# Mutating a nanobody against the Barwin domain of pro-hevein

The target was the Barwin domain of pro-hevein from Hevea brasiliensis: GSASNVLATYHLYNSQDHGWDLNAASAYCSTWDANKPYSWRSKYGWTAFCGPVGAHGQSSCGKCLSVTNTGTGAKTTVRIVDQCSNGGLDLDVNVFRQLDTDGKGYERGHITVNYQFVDCGD

The starting nanobody, numbered sequentially along its chain, was: ELQLVESGGGLVQAGGSLTVSCAASGRTSSIYRMGWSRQAPGKERELVAVIFRDGDTWYADTVKGRFTISRDNAKNTLYLQMNSLKPEDTAMYYCAAALDPYGRFDYWGQGTQVTVSG

Backbone model:
């Protein structure tokens, strides 16, 4: 599944700085994924998911999205670890800044993205 | 600490207009962004409008062109002007606030009911 023109905000998971610990982040998916190996938890940057295409809740936990910032063209893969209420994505701040290559989204607090569910390769 | 209280909900005829308000109190100087969500019976909560610190706005496609979010910083009050109302706009409308530039609406009001008949 895929969606276009989706709102993305950012959240201070700071996952690398906190050892990729889903419980410490109080992430929704931690109930099922907190004990996954470090290599799984740290493979991709994190996002919360509440977008218009794809199941909300547990069934999307651990799935991966290819995310493109429509304003800059920057692209990355993220793992769903949490739920949100913005109607789109709530990206770890480091992922958000990676996509926000012109810096304007960070200052405004949001960007517009397209996303596509993709195989995580694990 | 931060408290949000919605008001202005009620019964309105299809095609009509209604403004709902949200009074913020407490740590209001810390508010970074505010928004409105709604929840109809049997449905998930849907974010309908957001206003960011710089005044930029975002609207869900289901309300774009009909709803206008605004705020009065001197009164710490958020507004949602709803025009051309439809029965499918019937929902409990919740005010929400984030106290930092990051991610989440962490503070929510109790909601005000909007019912659109006809």

All structures and binding outcomes here came from computational prediction, and none was measured in the lab.

## 1. G103S

Gly103, in the binder's CDR3 loop, became serine. Its original contacts were unknown, since the starting design could not be placed reliably on the target. In simulations of the complex, G103S was predicted to bind more favorably than the start and became the working design.

Ser103 made no consistent contact with the target. Serine may have restrained a flexible loop, but the contacts did not explain the gain.

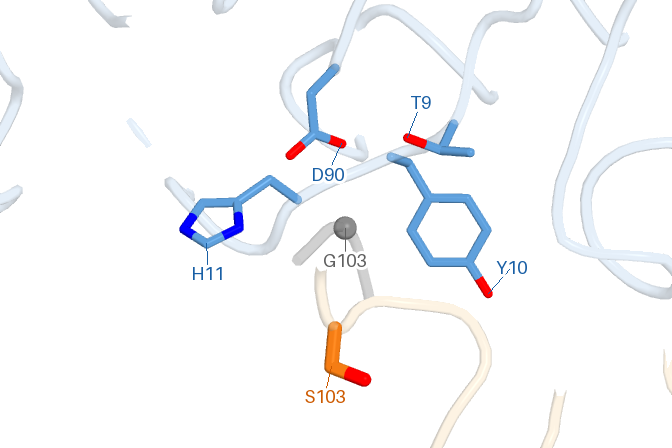
G103S near target Thr9, Tyr10, His11 and Asp90, with the old side chain in gray, the new one in orange and target residues in blue. Throughout, dashed lines are the polar contacts of just the one model drawn; the text counts only contacts that most of the models share.

## 2. V50I

Val50 in CDR2, which grazed target Leu7, grew by one carbon to isoleucine. This variant was predicted to bind more tightly than the working design and was carried forward.

Ile50 rested against target Asn86. Binder Leu47 and Phe52 gained packing against target Ser85 and Leu7, respectively, though some other contacts dropped away. The longer side chain probably filled space that valine could not reach.

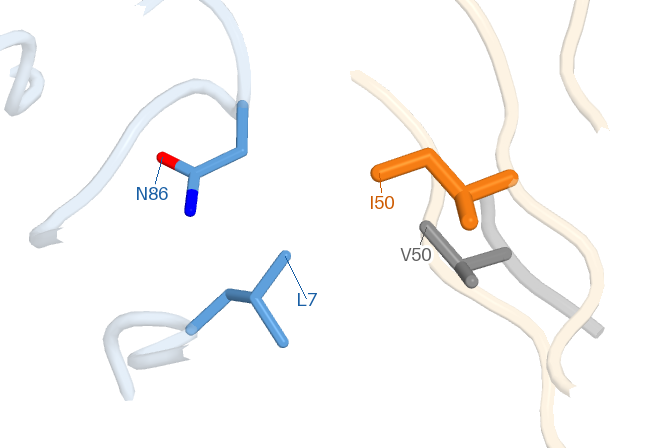
V50I beside target Leu7 and Asn86.

## 3. S103G

Binder Ser103, still without a lasting target contact, went back to glycine. Between this variant and the working design, neither was the better predicted binder, so serine stayed.

Gly103 formed a backbone-to-backbone hydrogen bond with target Tyr10, while losses elsewhere included binder Asp56's salt bridge to target Arg108. These changes may have offset one another. With Ile50 present, serine's earlier advantage was no longer apparent.

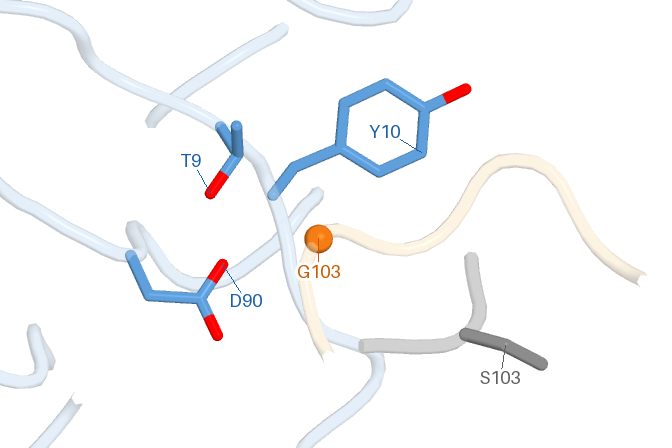
S103G near target Thr9, Tyr10 and Asp90, with the old binder overlaid on the new pose.

## 4. Y32N

Tyr32 in CDR1, which brushed target Tyr10 and the stretch from Tyr106 to Gly109, became asparagine. Y32N was modelled to bind about as favorably as the working design and was not kept.

Asn32 only skimmed target Arg108, and binder Arg33 and Tyr102 lost hydrogen bonds. The ring's light contacts apparently contributed little.

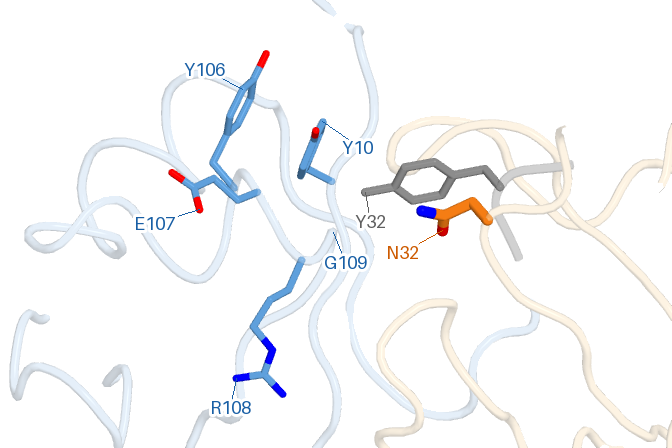
Y32N with target Tyr10, Tyr106, Glu107, Arg108 and Gly109.

## 5. W58F

Trp58 in CDR2 lay against target Leu7 and Gly87 and was replaced with phenylalanine. The prediction was tighter binding than the working design, and W58F joined G103S+V50I.

Phe58 kept the contact with target Leu7, while binder Leu47 shifted from target Ser85 to Gly87. A single ring seemed sufficient to cover the hydrophobic leucine, and its smaller size may have let neighboring side chains settle.

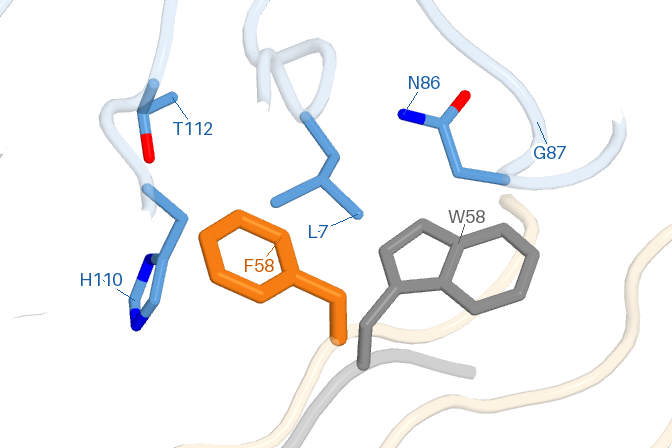
W58F among target Leu7, Asn86, Gly87, His110 and Thr112.

## 6. R33Q

Arg33 in CDR1, in faint contact with target Thr9 and Gly109, became glutamine. Of the two, the working design was the better predicted binder, so arginine remained.

Gln33 found no steady partner, and binder Pro101 lost its packing against target Tyr10. Arginine's reach or charge may have helped, although such faint contacts offered little explanation.

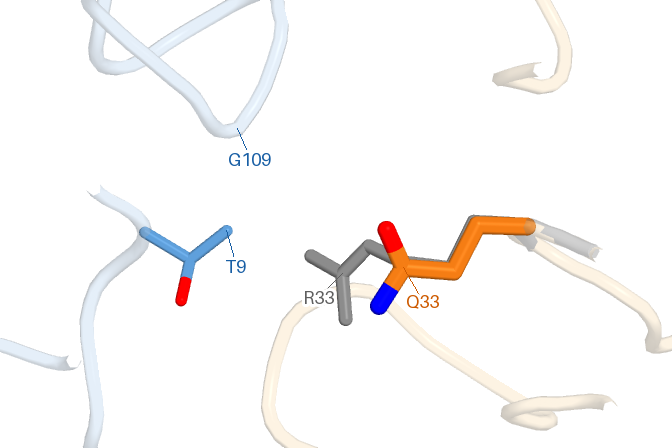
R33Q near target Thr9 and Gly109.

## 7. D54W

Asp54 in CDR2, which formed a salt bridge with target Arg108, was changed to tryptophan. In simulations, D54W was predicted to bind less favorably than the working design and was set aside.

Trp54 leaned against the same arginine. Aromatic rings can pair well with arginine, but here that packing apparently did not repay the loss of an opposite charge.

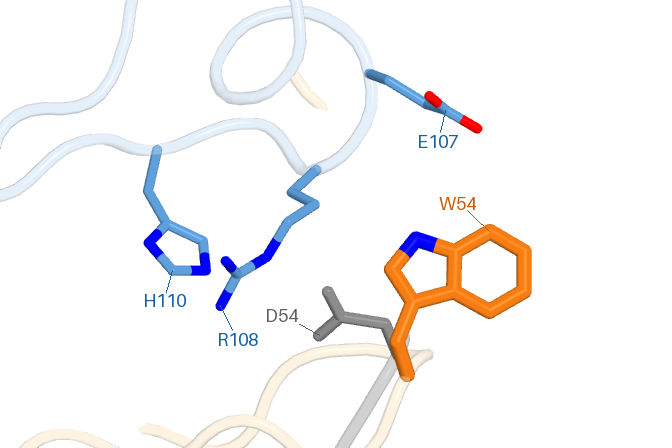
D54W beside target Glu107, Arg108 and His110.

## 8. D100E

Asp100 in CDR3, which had no persistent target contact, was lengthened to glutamate. The variant was computed to bind about as tightly as the working design, which stayed unchanged.

Glu100 likewise had no regular partner, consistent with a conservative swap outside the main contacts. Binder Glu44 lost its hydrogen bond to target His56, and binder Pro101 its packing against target Tyr10, suggesting that neither contact was essential.

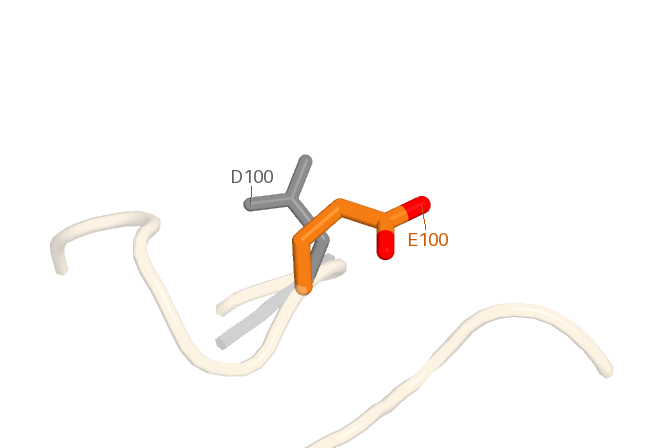
D100E, with no target residue close enough to be drawn.

## 9. I50V

Binder Ile50, resting against target Asn86, was returned to valine. Of the two designs, the prediction favored the working design, and isoleucine was retained.

Val50 made only glancing contact with target Leu7. New hydrogen bonds formed to target Asn5, but binder Asp54 and Asp56 lost their salt bridges to target Arg108. Together with variant 2, this suggested that isoleucine's extra carbon helped seat CDR2.

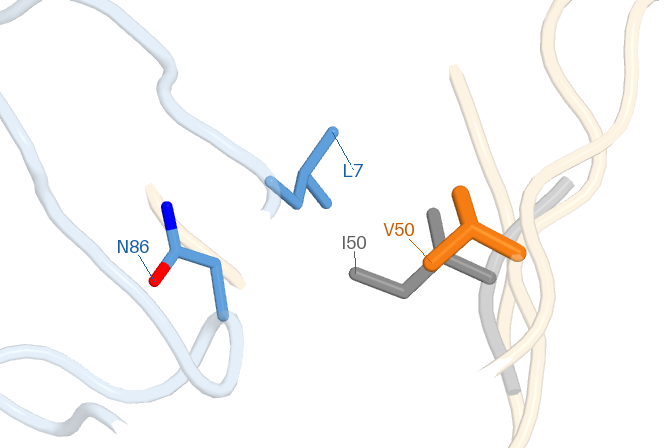
I50V beside target Leu7 and Asn86.

## 10. F105S

Phe105 in CDR3, which pressed against target Ser85, became serine. In the simulated complex, F105S was computed to bind far less favorably than the working design and was dropped.

Ser105 held no stable contact. Binder Asp106 gained a hydrogen bond to target Ser85, while binder Asp54 lost its salt bridge to target Arg108. Changes reaching into CDR2 suggested that the ring had helped set the nanobody's orientation.

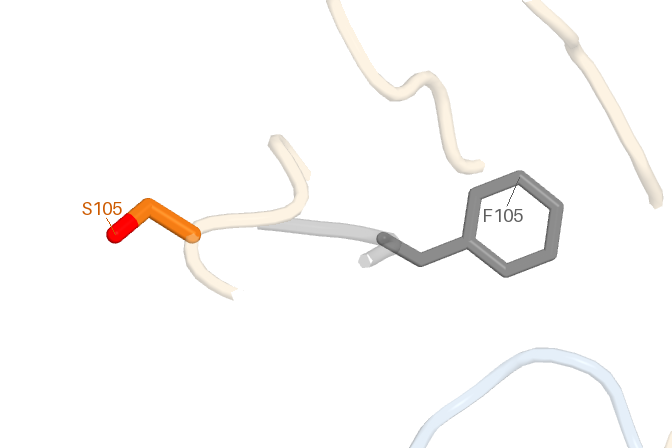
F105S, with the old binder overlaid on the new pose and no target residue near enough to draw.

## 11. R104W

Arg104 in CDR3 was replaced with tryptophan. On the target, the arginine had formed salt bridges with Asp82 and Asp90, packed against His11, and hydrogen-bonded to Tyr13 and the Gln83 backbone. The variant was predicted to bind far less tightly than the working design and was rejected.

Trp104 instead lay against target Leu7, Thr9, Ser85 and Asn86 and hydrogen-bonded to the Ser85 backbone. A neutral ring apparently could not replace a charged network at this acidic site.

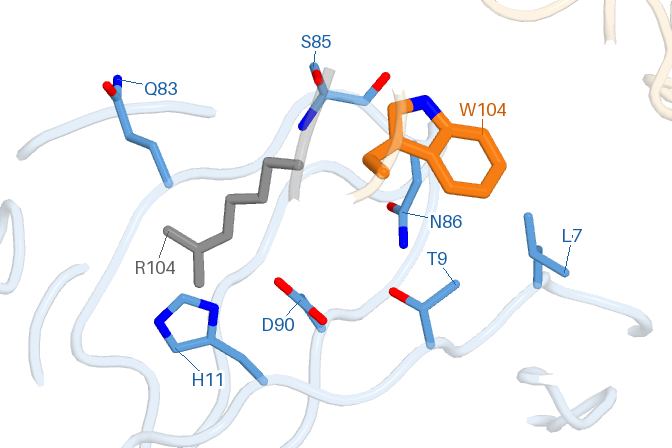
R104W among target Leu7, Thr9, His11, Gln83, Ser85, Asn86 and Asp90.

## 12. Y102D

Tyr102 in CDR3 became aspartate. It had packed against target Tyr10 and Leu12, with a hydrogen bond to target Tyr106 and a backbone hydrogen bond to target His11. Neither the variant nor the working design emerged as the better predicted binder, so tyrosine stayed.

Asp102 preserved the packing without those hydrogen bonds. Occupying this spot may have mattered more than having an aromatic ring.

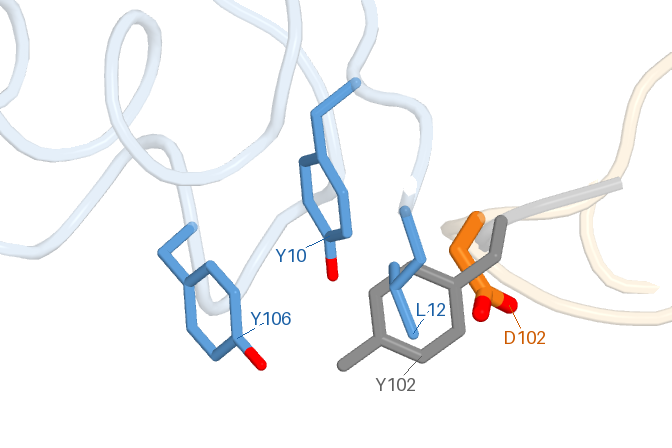
Y102D with target Tyr10, Leu12 and Tyr106.

## 13. R104K

Binder Arg104, the partner of target Asp82 and Asp90, was exchanged for lysine, which is also positively charged. In simulations, R104K was predicted to bind far less favorably than the working design and was discarded.

No reliable pose emerged, so there were no new contacts to interpret. Charge alone seemed insufficient. The site probably needed arginine's flat guanidinium group, which can donate hydrogen bonds in an arrangement that neither lysine nor tryptophan reproduces.

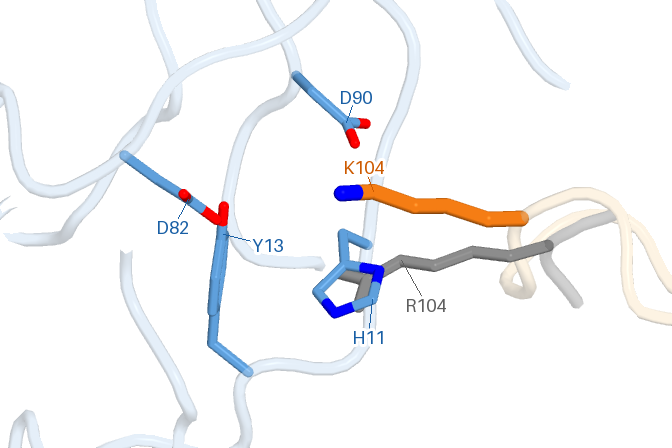
R104K near target His11, Tyr13, Asp82 and Asp90, with the old binder overlaid on the new pose.

## 14. I50S

Binder Ile50, in contact with target Asn86, became a small, polar serine. Predicted binding was far weaker than for the working design, which kept its isoleucine.

Ser50 left that asparagine and merely brushed target Leu7. The order of isoleucine, then valine, then serine suggested a need for hydrophobic bulk.

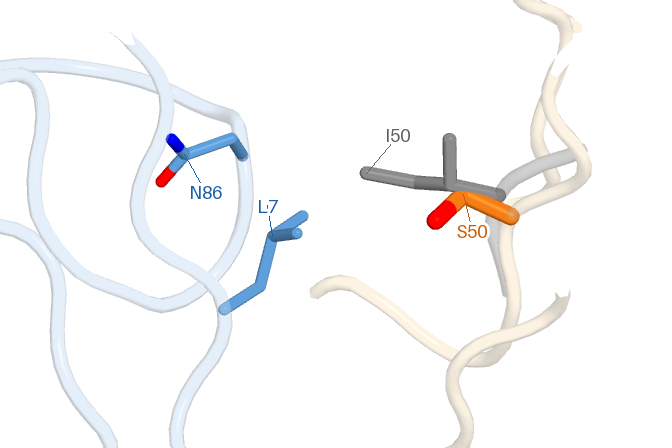
I50S beside target Leu7 and Asn86.

## 15. R33T

Binder Arg33, lightly touching target Thr9 and Gly109, was changed to threonine. Of the two, the working design was probably the better binder in the prediction, and it was retained.

Thr33 had no lasting contact, although binder Trp108 gained packing against target Ser85. While uncertain, the result agreed with R33Q in pointing away from shorter, neutral side chains.

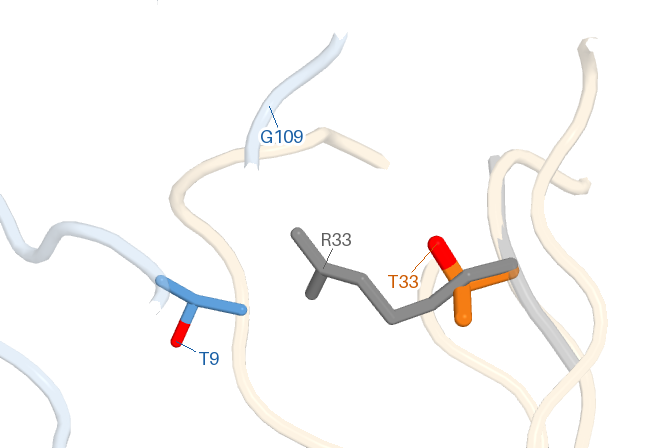
R33T near target Thr9 and Gly109.

## 16. F105L

Binder Phe105, whose ring rested on target Ser85, became leucine. In the modelled complex, F105L was computed to bind about as favorably as the working design, so phenylalanine stayed.

Leu105 only just reached that serine. This hinted that a large hydrophobic side chain mattered more than close contact with the target, perhaps because it supported CDR3.

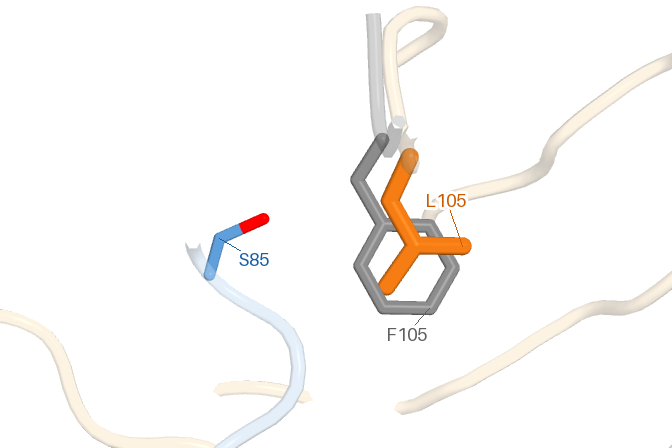
F105L beside target Ser85.

## 17. F105T

The same Phe105, packed against target Ser85, was next replaced with threonine. This variant was expected to bind far less tightly than the working design and was not adopted.

Thr105 made no sustained contact, and the CDR2 salt bridges to target Arg108 disappeared. As with F105S, binder Asp106 hydrogen-bonded to target Ser85. Both small, polar replacements seemed to let the interface rearrange in a way that leucine did not.

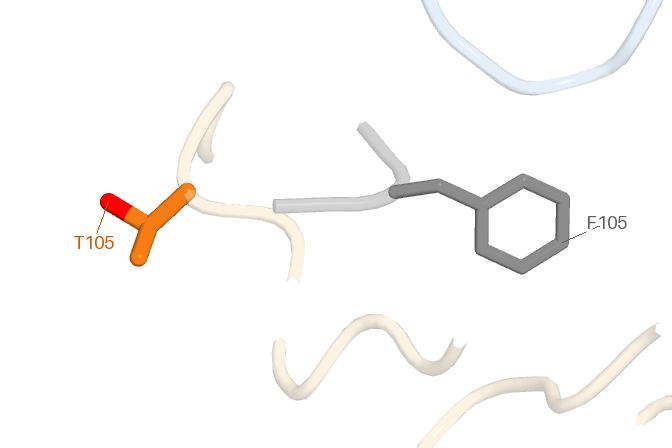
F105T, with the old binder overlaid on the new pose and no target residue within drawing range.

## 18. Y102P

Binder Tyr102, packed against target Tyr10 and Leu12 and hydrogen-bonded to target His11 and Tyr106, became proline. The better predicted binder of the pair was the working design, which kept tyrosine.

Pro102 only grazed target Tyr10. Aspartate had shed the same hydrogen bonds without an evident penalty, so lost packing or proline's rigid backbone was the likelier cause.

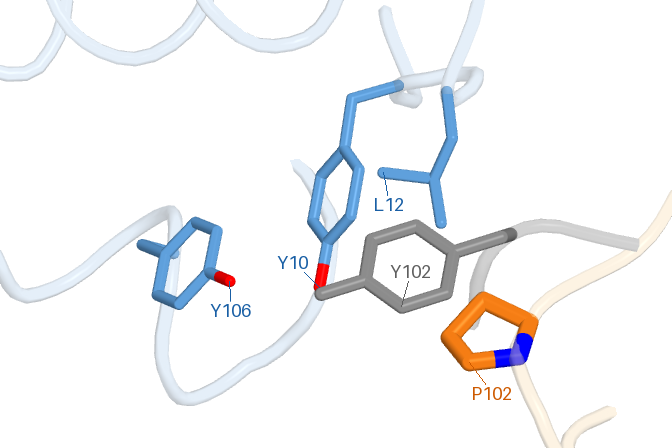
Y102P with target Tyr10, Leu12 and Tyr106.

## What this target wants from a binder

The best design was G103S+V50I+W58F, predicted to bind far better than the start, with moderate confidence in its modelled interface.

Its sequence was: ELQLVESGGGLVQAGGSLTVSCAASGRTSSIYRMGWSRQAPGKERELVAIIFRDGDTFYADTVKGRFTISRDNAKNTLYLQMNSLKPEDTAMYYCAAALDPYSRFDYWGQGTQVTVSG

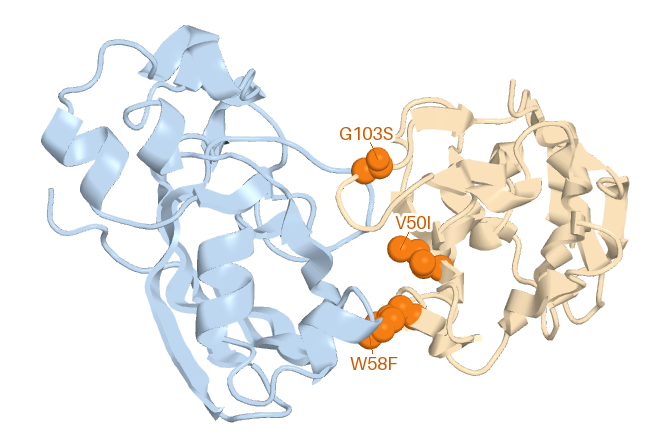
The whole final complex, with the target in pale blue, the binder in pale orange and side chains that differ from the start as orange spheres.

In CDR3, the predictions strongly favored arginine at 104, facing target Asp82 and Asp90, and a large hydrophobic residue at 105, either phenylalanine or leucine. Position 102 accepted tyrosine or aspartate, both of which packed against target Tyr10 and Leu12.

In CDR2, they favored isoleucine at 50 against target Asn86, phenylalanine over tryptophan at 58 against target Leu7, and aspartate at 54, which joined binder Asp56 in pairing with target Arg108. Arginine was also preferred at CDR1 position 33, for unclear reasons. Binder positions 32 and 100 tolerated the swaps tried, as did 103 once Ile50 was present.

The predictions argued against lysine or tryptophan at 104, small polar residues at 50 or 105, valine at 50, tryptophan at 54 and proline at 102. Where tryptophan traded salt bridges for packing, predicted binding fell, so this target appeared to favor well-matched charged groups supported by hydrophobic side chains of a fitting size.